The target is an Activator of Hsp90 ATPase homologue 1/2-like C-terminal domain-containing protein from Bacteroidota, possibly a single domain of it. Its site spans helix, strand and loop segments, combining methionines, aromatic residues and prolines with several charged side chains.

Target sequence: MMKRETVFSKDLPNKRLTVVREFDAPLELVWKAWTRSDMLDQWWAPKPWRAETKTMDFREGGFWLYCMKGPNGDHAWCRVDFKTIAPYQRITTGVSFCDEEGNKNPDMPTMDWRKEFSQSGDVTTVRVEISFPREADMETIIQMGFQEGFTAGLGNLDEYLQQYDQAGAVRAK

Starting design, a 65-residue helical minibinder: MEEERKEEFKKELKRLKEKNPEAMERFLKVLSGIIKENKGTMSAEKILKNAKEFYRVFSFFTGLS

A model of the two together, with the target as the first chain:
């Protein structure tokens, strides 16, 4: 297994955090892994937490509502609103913390994500640009451990894709 | 209702401190930083009112068990 680095670039004055990660997998598979709730539930959460989707309405104007479930019964809810979708290329979203009904908590920081997908040879690159309303929101998200969590999640995805590819290679006769 | 919710959160924090004192210490430093960064834009009382949700998200991001 080739170990890929997750690269973070912080631009505090512009309230932007950029994340770049490469995957040894085809673009179509990586795109599916980021857009299907049955796949997201397998890799999104840093272990031993898990993501459990309540609603996935994958369309412009739809949303993904999921529970971050902890090993000791702790949980938190997150809502991802899909703004634009360019299949196999780009997704823009608004991300909020919320209750189990998807009612956003205005006292928690929000994020705007721009996810871009590209492939060169056998390598797919995912570039995520995260914008924050205020520097304080960016600082809060970073202080809560976002970089650790997202890095762990992307590592889970790397493992997931390798297991998927190995199973596919065996069955593809 | 408000008082009952405060008591339940205090019990939860006590259990977390006993179970994982290093994680509790890290969270308190994070919460203190959130209060400082939001001084003048969000009251310390409102931040503390949401402290349980901040802790759950912190625990998710860091994989706290």

All structures and binding outcomes described here are computed, and none is measured. Initially, binder helix 3 lies against target Trp49, Met68, Phe97, Met108 and Met144, while helix 2 meets target Thr140, Gln143 and Met144. Substitutions always refer to the binder, and the contact partners named belong to the target. Each design is built on, and compared with, the best design so far.

The first design combines p.Glu53Gln, p.Phe60Ala and p.Phe61Trp in helix 3, where Glu53 touches target Met108, Phe60 covers target Ala45, Pro46, Trp49 and Met68, and Phe61 meets Met144, Gly145 and Phe146. If tested, it should come out about level with the start, which is retained. Trp61 additionally reaches Phe97 and Ile141, and Gln53 hydrogen-bonds to Asn105, but Ala60 loses target Ala45 and Pro46. Gains and losses may cancel.

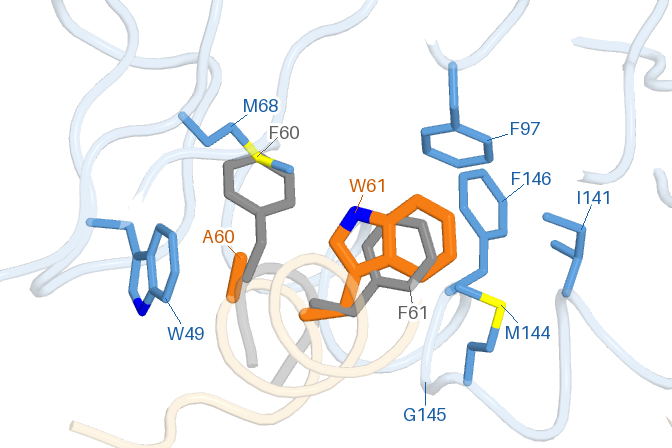
Substitutions p.Phe61Trp and p.Phe60Ala (old side chains gray, new orange), with target Trp49, Met68, Phe97 and Met144 in blue. Only one of the repeated predictions is pictured each time, with dashes for its possible hydrogen bonds; a bond that most other predictions lack is treated as absent in the text.

Next, p.Glu12Lys, p.Phe54Tyr, p.Phe60Ala and p.Phe61Val replace a helix 1 glutamate near target Asp74, a ring on Met108 and Met144, and the same two phenylalanines. Predicted affinity decreases. Lys12 forms a salt bridge with Asp74 and Tyr54 bonds to the Asp107 backbone, but Val61 only grazes its site, losing a backbone hydrogen bond to Gly149. Shrinking both adjacent rings probably sacrifices too much packing.

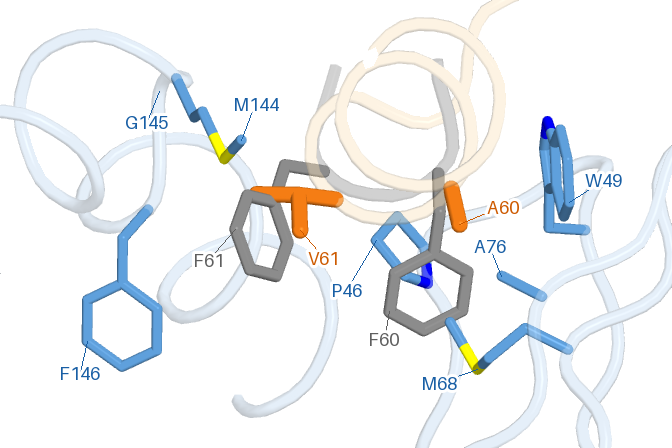
Substitutions p.Phe61Val and p.Phe60Ala with target Trp49, Met68 and Met144.

Substitutions p.Glu37Leu, p.Phe58Ala and p.Phe61Ile remove a helix 2 acid beside target Glu139 and two rings on Met144. In the model, they seem to hurt binding severely. No reliable bound arrangement emerges, so lost hydrophobic cover of Met144 is only a tentative explanation.

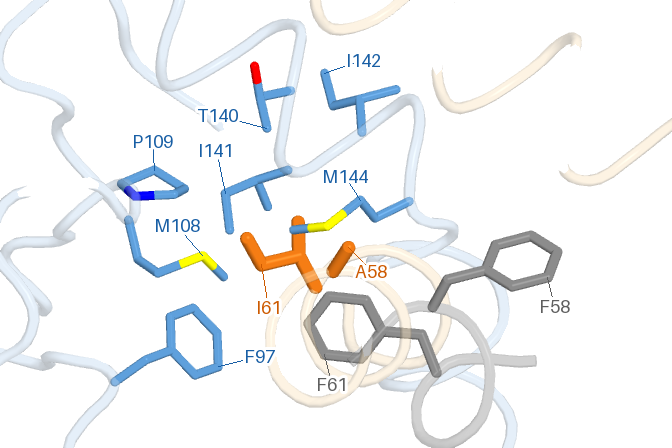
Substitutions p.Phe61Ile and p.Phe58Ala, overlaid on the earlier pose, with target Phe97 and Met144.

With p.Lys19Thr, p.Arg56Gln and p.Ser65Phe, the main contact concerned is Arg56's hydrogen bond to the target His75 backbone; Lys19 and the terminal Ser65 only skim target loops. The combination is predicted to be affinity-reducing. Gln56 keeps the bond, Phe65 rests on target Pro48 and Pro71, and Thr19 makes no lasting contact, leaving the decline unexplained.

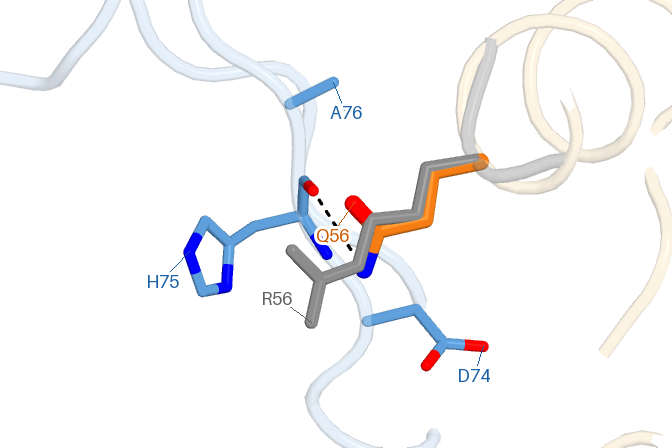
Substitution p.Arg56Gln with target Asp74, His75 and Ala76.

Consider p.Arg26Ile, p.Glu37Arg, p.Ser59Asp and p.Phe60Tyr. Arg26 in helix 2 pairs with target Glu148, Glu37 adjoins Glu139, and Ser59 and Phe60 lie on target Trp49. The set greatly hurts modelled binding. Tyr60 preserves the ring's contacts, but the Glu148 salt bridge disappears and Asp59 sits near Asp74, suggesting an electrostatic penalty.

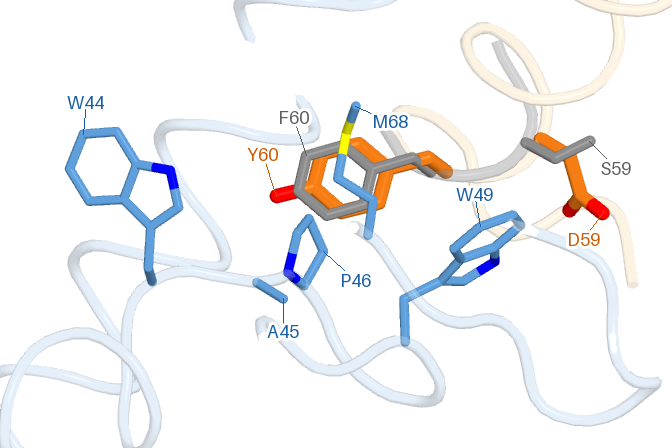
Substitutions p.Phe60Tyr and p.Ser59Asp with target Pro46, Trp49 and Met68.

Another design carries p.Asn38Gln, p.Phe58Lys, p.Phe60Val and p.Leu64Ala. Originally, Asn38 bonds to target Arg134, Phe58 covers Met144, and Phe60 and Leu64 engage target Trp49. It is expected to weaken binding sharply. Gln38 disengages, Val60 covers less, and binder Arg26 and Val30 lose contacts. Although Lys58 bonds to the Gln143 backbone, its charge may suit the neighbouring methionine poorly.

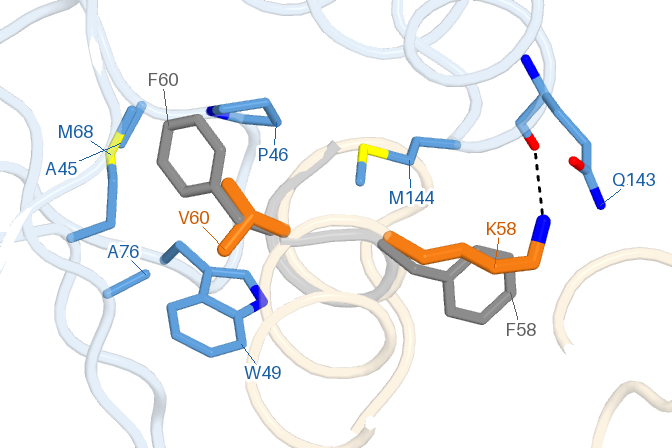
Substitutions p.Phe60Val and p.Phe58Lys with target Trp49, Gln143 and Met144.

Substitutions p.Phe54Tyr, p.Phe58Tyr and p.Phe60Leu alter two rings on target Met144 and one on target Trp49. If tested, this design should fall behind the start. Tyr54 bonds to the Asp107 backbone, Tyr58 gains no partner, Leu60 misses target Ala45, and binder Ser59 leaves target Trp49. A looser fit there, or an unpaired hydroxyl at position 58, could be responsible.

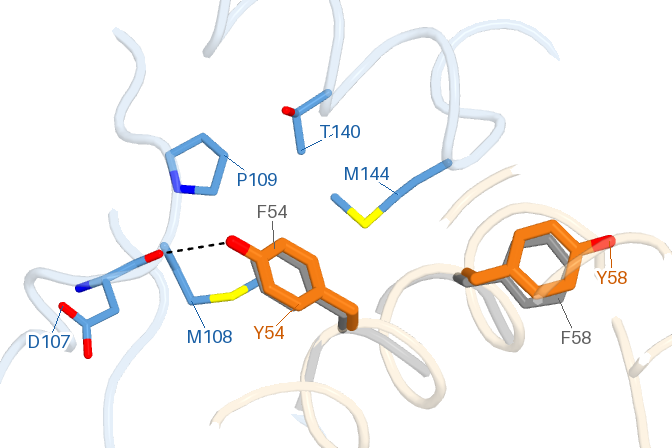
Substitutions p.Phe54Tyr and p.Phe58Tyr with target Asp107, Met108 and Met144.

The set p.Glu37His, p.Val57Tyr, p.Thr62Gln and p.Leu64Ser changes the acid beside target Glu139, a valine against Phe97 and Met144, a threonine grazing Met144, and a loop leucine bonded through its backbone to target Trp49. Computed affinity drops steeply. Tyr57 reaches Met68, Ala76 and Met108 but leaves Met144, while binder Asn38, Asn50 and Glu53 lose contacts. The bulky ring may displace its neighbours.

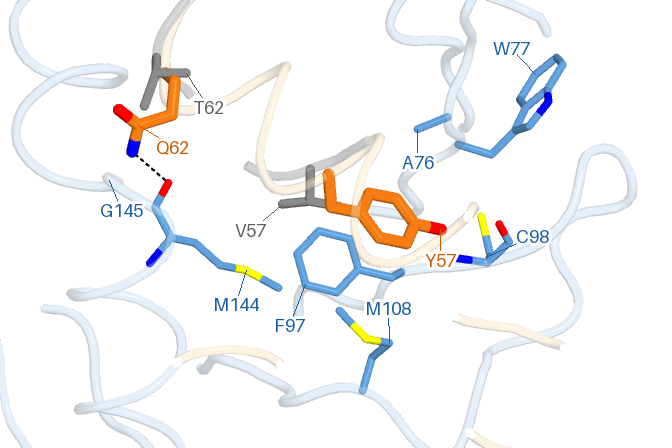
Substitutions p.Val57Tyr and p.Thr62Gln with target Phe97, Met108 and Met144.

Substitutions p.Arg26Thr, p.Arg56Lys and p.Phe58Arg affect contacts with target Glu148, His75 and Met144, respectively. They appear to hurt predicted binding. The binder shifts, the Glu148 salt bridge and His75 hydrogen bond vanish, and binder Val30 moves from Gln143 and Met144 to Ala136. Lost polar anchors and a charge against Met144 may both contribute.

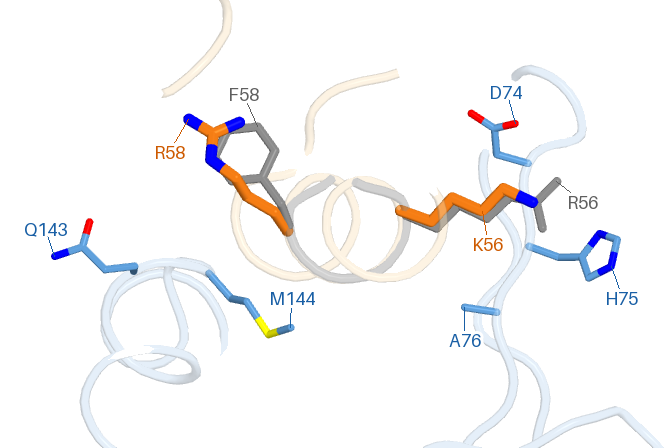
Substitutions p.Arg56Lys and p.Phe58Arg with target His75 and Met144.

Next come p.Glu37Asp, p.Phe60Leu and p.Phe61Tyr, at residues touching target Glu139, Trp49 and Phe146, respectively. The model classes them as affinity-reducing. Tyr61 merely reproduces the phenylalanine's contacts, Asp37 only brushes Ala136, and Leu60 misses target Ala45. Binder Ser59 again leaves target Trp49, and Asn38 releases Arg134; these losses probably go uncompensated.

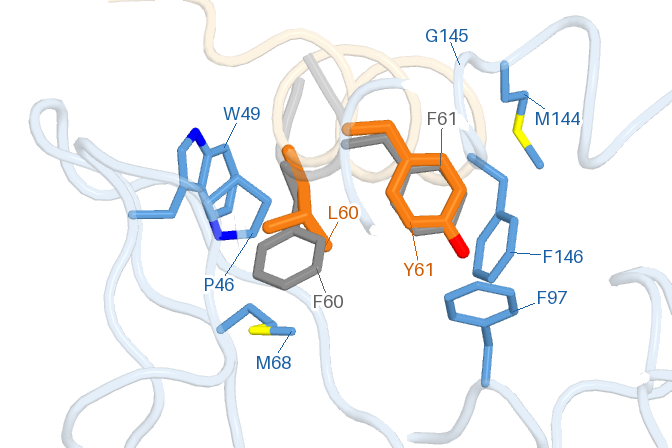
Substitutions p.Phe61Tyr and p.Phe60Leu with target Trp49, Met68 and Phe146.

Consider now p.Glu53Leu, p.Phe60Lys and p.Leu64His, where Glu53 rests on target Met108 and the other two residues engage target Trp49. Modelled binding suffers greatly. The binder cannot be placed with confidence; one possible cause is the cost of burying lysine's charge in a hydrophobic patch.

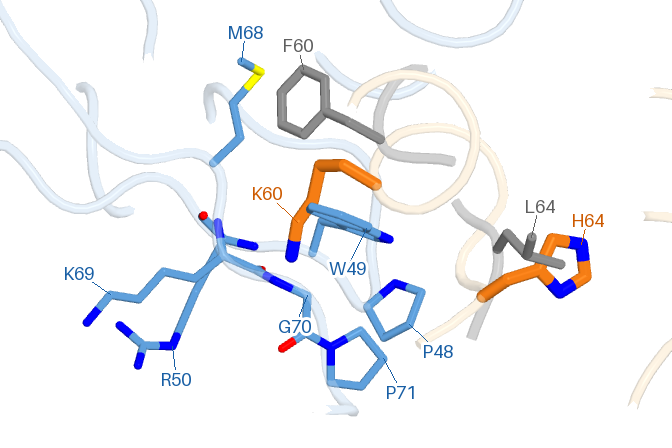
Substitutions p.Phe60Lys and p.Leu64His, overlaid on the earlier pose, with target Trp49 and Met68.

Substitutions p.Ile34Phe, p.Glu53Thr and p.Phe61Asn replace residues lying on target Thr140, Met108 and the Met144–Phe146 stretch. They are expected to leave binding much as it is, and are not kept. Phe34 leaves Thr140 and Thr53 stays on Met108. Asn61 retains the Gly149 backbone bond and adds one to the Met144 backbone, so polar contacts may partly replace ring packing.

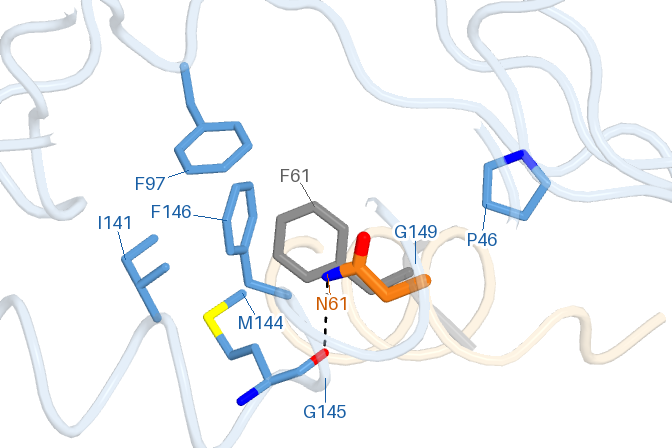
Substitution p.Phe61Asn with target Met144, Gly145 and Gly149.

The combination p.Glu53Gln, p.Ser59Leu and p.Phe61Trp changes helix 3 residues on target Met108, Trp49 and Met144–Phe146. If tested, it should come out ahead of the start, and it becomes the best design so far. Gln53 bonds to Asn105, Leu59 offers target Trp49 a more hydrophobic partner, and Trp61 extends to Phe97 and Ile141. It differs from the first design only in having Leu59 and Phe60, suggesting that better packing around target Trp49 lets the other gains count.

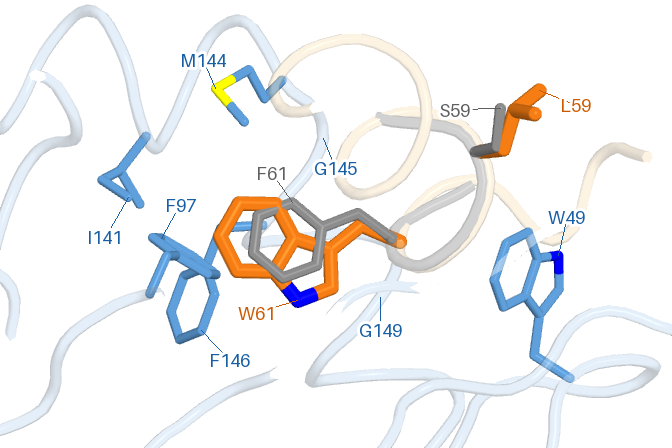
Substitutions p.Phe61Trp and p.Ser59Leu with target Trp49, Phe97 and Ile141.

On this background, p.Arg56Leu, p.Phe58Ile and p.Thr62Gln replace an arginine engaging target Asp74 and His75, a ring on Met144 and a lightly touching threonine. Predicted affinity stays about the same, and the set is dropped. Leu56 touches Asp74 without a salt bridge, while binder Arg26 regains Glu148. Ile58 still covers Met144, so an aliphatic side chain may suffice there.

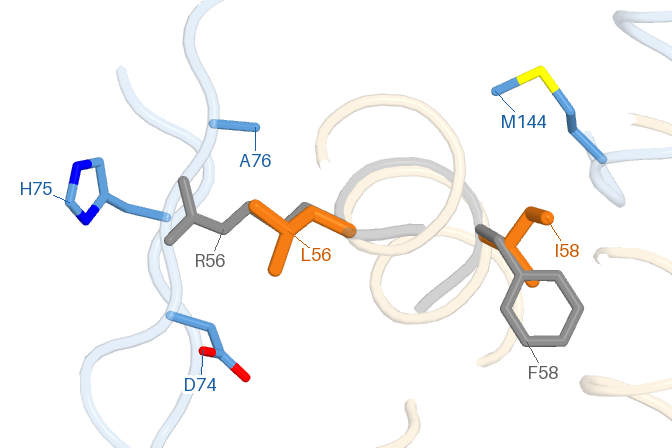
Substitutions p.Arg56Leu and p.Phe58Ile with target Asp74 and Met144.

Substitutions p.Asn38Tyr, p.Asn50Tyr, p.Phe58His and p.Phe60Met replace asparagines bonded to target Thr140 and to Asn105 and Asp107, plus rings on target Met144 and Trp49. They seem to hurt computed binding. Both tyrosines bond to Asp107, but the asparagines' bonds to Thr140 and Asn105 go, and binder Ile34 loses its packing. These losses, or the more polar His58 on Met144, may explain the decline.

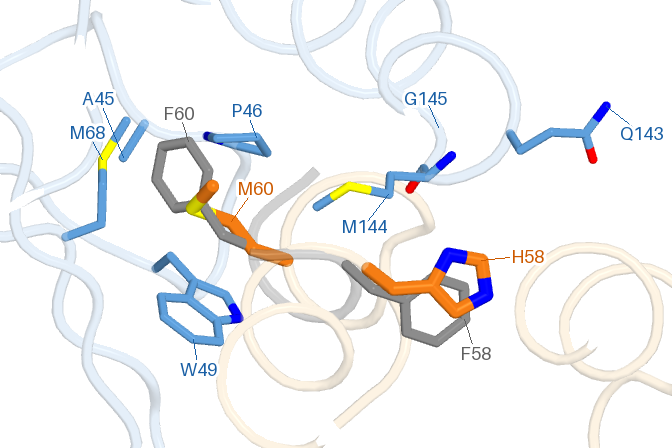
Substitutions p.Phe60Met and p.Phe58His with target Trp49, Met68 and Met144.

In p.Glu37His, p.Thr41Trp, p.Arg56Ile and p.Thr62His, the outgoing glutamate adjoins target Glu139, the arginine holds Asp74 and His75, and both threonines are peripheral. The prediction is roughly affinity-neutral, and nothing is carried forward. Ile56 lies against target Trp49, Asp74 and His75, and His62 bonds to the Met144 backbone, perhaps offsetting the lost salt bridge. Trp41 finds no stable partner.

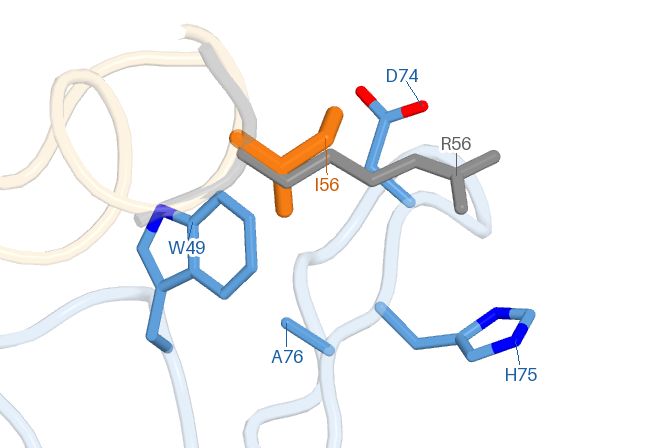
Substitution p.Arg56Ile with target Trp49, Asp74 and His75.

Consider next p.Glu2Phe, p.Val30Ile, p.Phe54Tyr and p.Phe60Val. Glu2 has no lasting contact, Val30 touches target Gln143 and Met144, Phe54 meets Met108, Pro109, Thr140 and Met144, and Phe60 covers the target Trp49 patch. The set helps predicted binding and gives the new best design so far. Tyr54 bonds to the Asp107 backbone, Ile30 keeps valine's partners, Val60 retains target Pro46, Trp49 and Met68, and Phe2 stays free. Binder Arg26 and Glu37 gain salt bridges with Glu148 and Arg134. Because Tyr54 and Val60 also occur in poorer designs, the benefit probably depends on the combination.

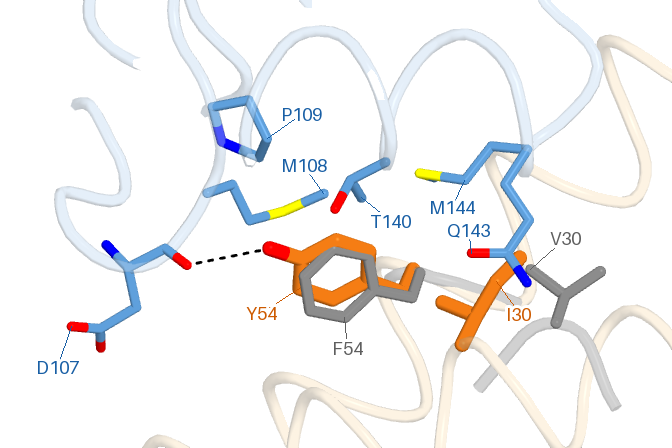
Substitutions p.Phe54Tyr and p.Val30Ile with target Asp107, Gln143 and Met144.

From there, p.Glu37Lys, p.Gln53Phe, p.Val57Ile and p.Ser65Asp alter the partner of target Arg134, a glutamine bonded to Cys98 and Asn105, the valine on Phe97 and Met144, and a serine on Pro71. They are expected to weaken binding. Ile57 and Asp65 preserve existing contacts, but Lys37 loses the salt bridge and Phe53 trades hydrogen bonds for packing, making polar losses the likelier cause.

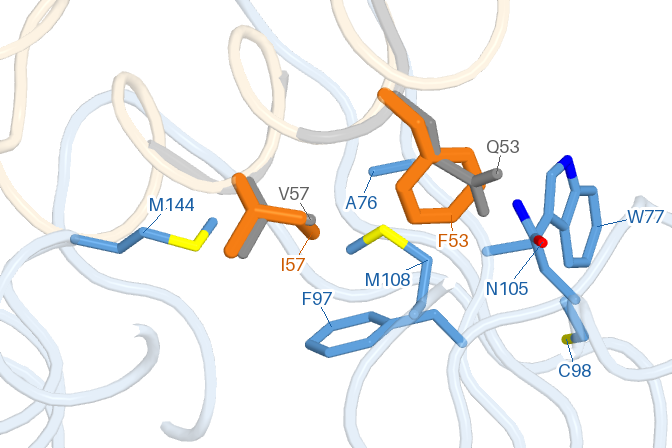
Substitutions p.Gln53Phe and p.Val57Ile with target Phe97, Cys98 and Asn105.

Substitutions p.Ile30Thr, p.Gln53Leu, p.Val57Gln and p.Gly63Glu change two hydrophobic residues on target Met144, the same glutamine, and a loop glycine skimming target Lys47 and Pro48. If tested, the design should fall far behind the best design so far. Thr30 hardly makes contact, Leu53 lacks glutamine's hydrogen bonds, Gln57 puts an amide against Phe97 and Met144, and Glu63 meets target Pro46. Binder Leu59 also leaves target Trp49. Mismatched polarity is a plausible cause.

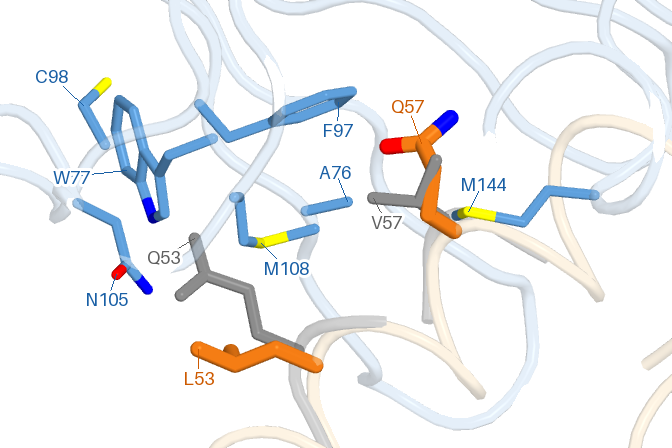
Substitutions p.Gln53Leu and p.Val57Gln with target Phe97, Asn105 and Met144.

The best design overall carries p.Glu2Phe, p.Val30Ile, p.Glu53Gln, p.Phe54Tyr, p.Ser59Leu, p.Phe60Val and p.Phe61Trp. It is predicted to bind far better than the start, with a confidently modelled interface.

Final sequence: MFEERKEEFKKELKRLKEKNPEAMERFLKILSGIIKENKGTMSAEKILKNAKQYYRVFLVWTGLS

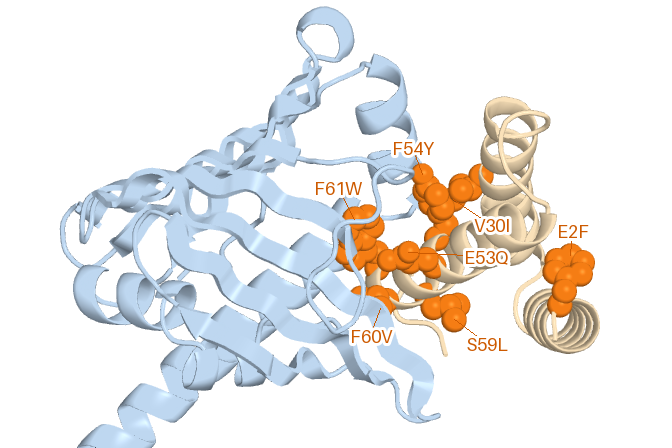
The final complex, with the target pale blue, the binder pale orange and side chains differing from the start as orange spheres.

The predictions favor an interface carried by binder helix 3, with a hydrophobic centre. Trp61 reaches target Phe97 and Ile141 while bonding to the Gly149 backbone; compact Val57, a nonpolar residue at 58 and helix 2's Ile30 cover target Met144; and Leu59 and a nonpolar residue at 60 meet target Trp49. Around this centre, they favor matched polar groups: binder Asn50, Gln53 and Tyr54 hydrogen-bonding in the region of target Cys98, Asn105 and Asp107, and binder Arg26, Glu37 and Lys46 pairing with target Glu148, Arg134 and Asp107. Binder position 56 appears to tolerate aliphatic replacements.

The predictions disfavor charges at binder positions 58 to 60, larger or polar residues at 57, shrinking 60 and 61 together, and replacing Leu64 with small or polar residues. Since every design changes several residues at once, these preferences are inferences from combinations.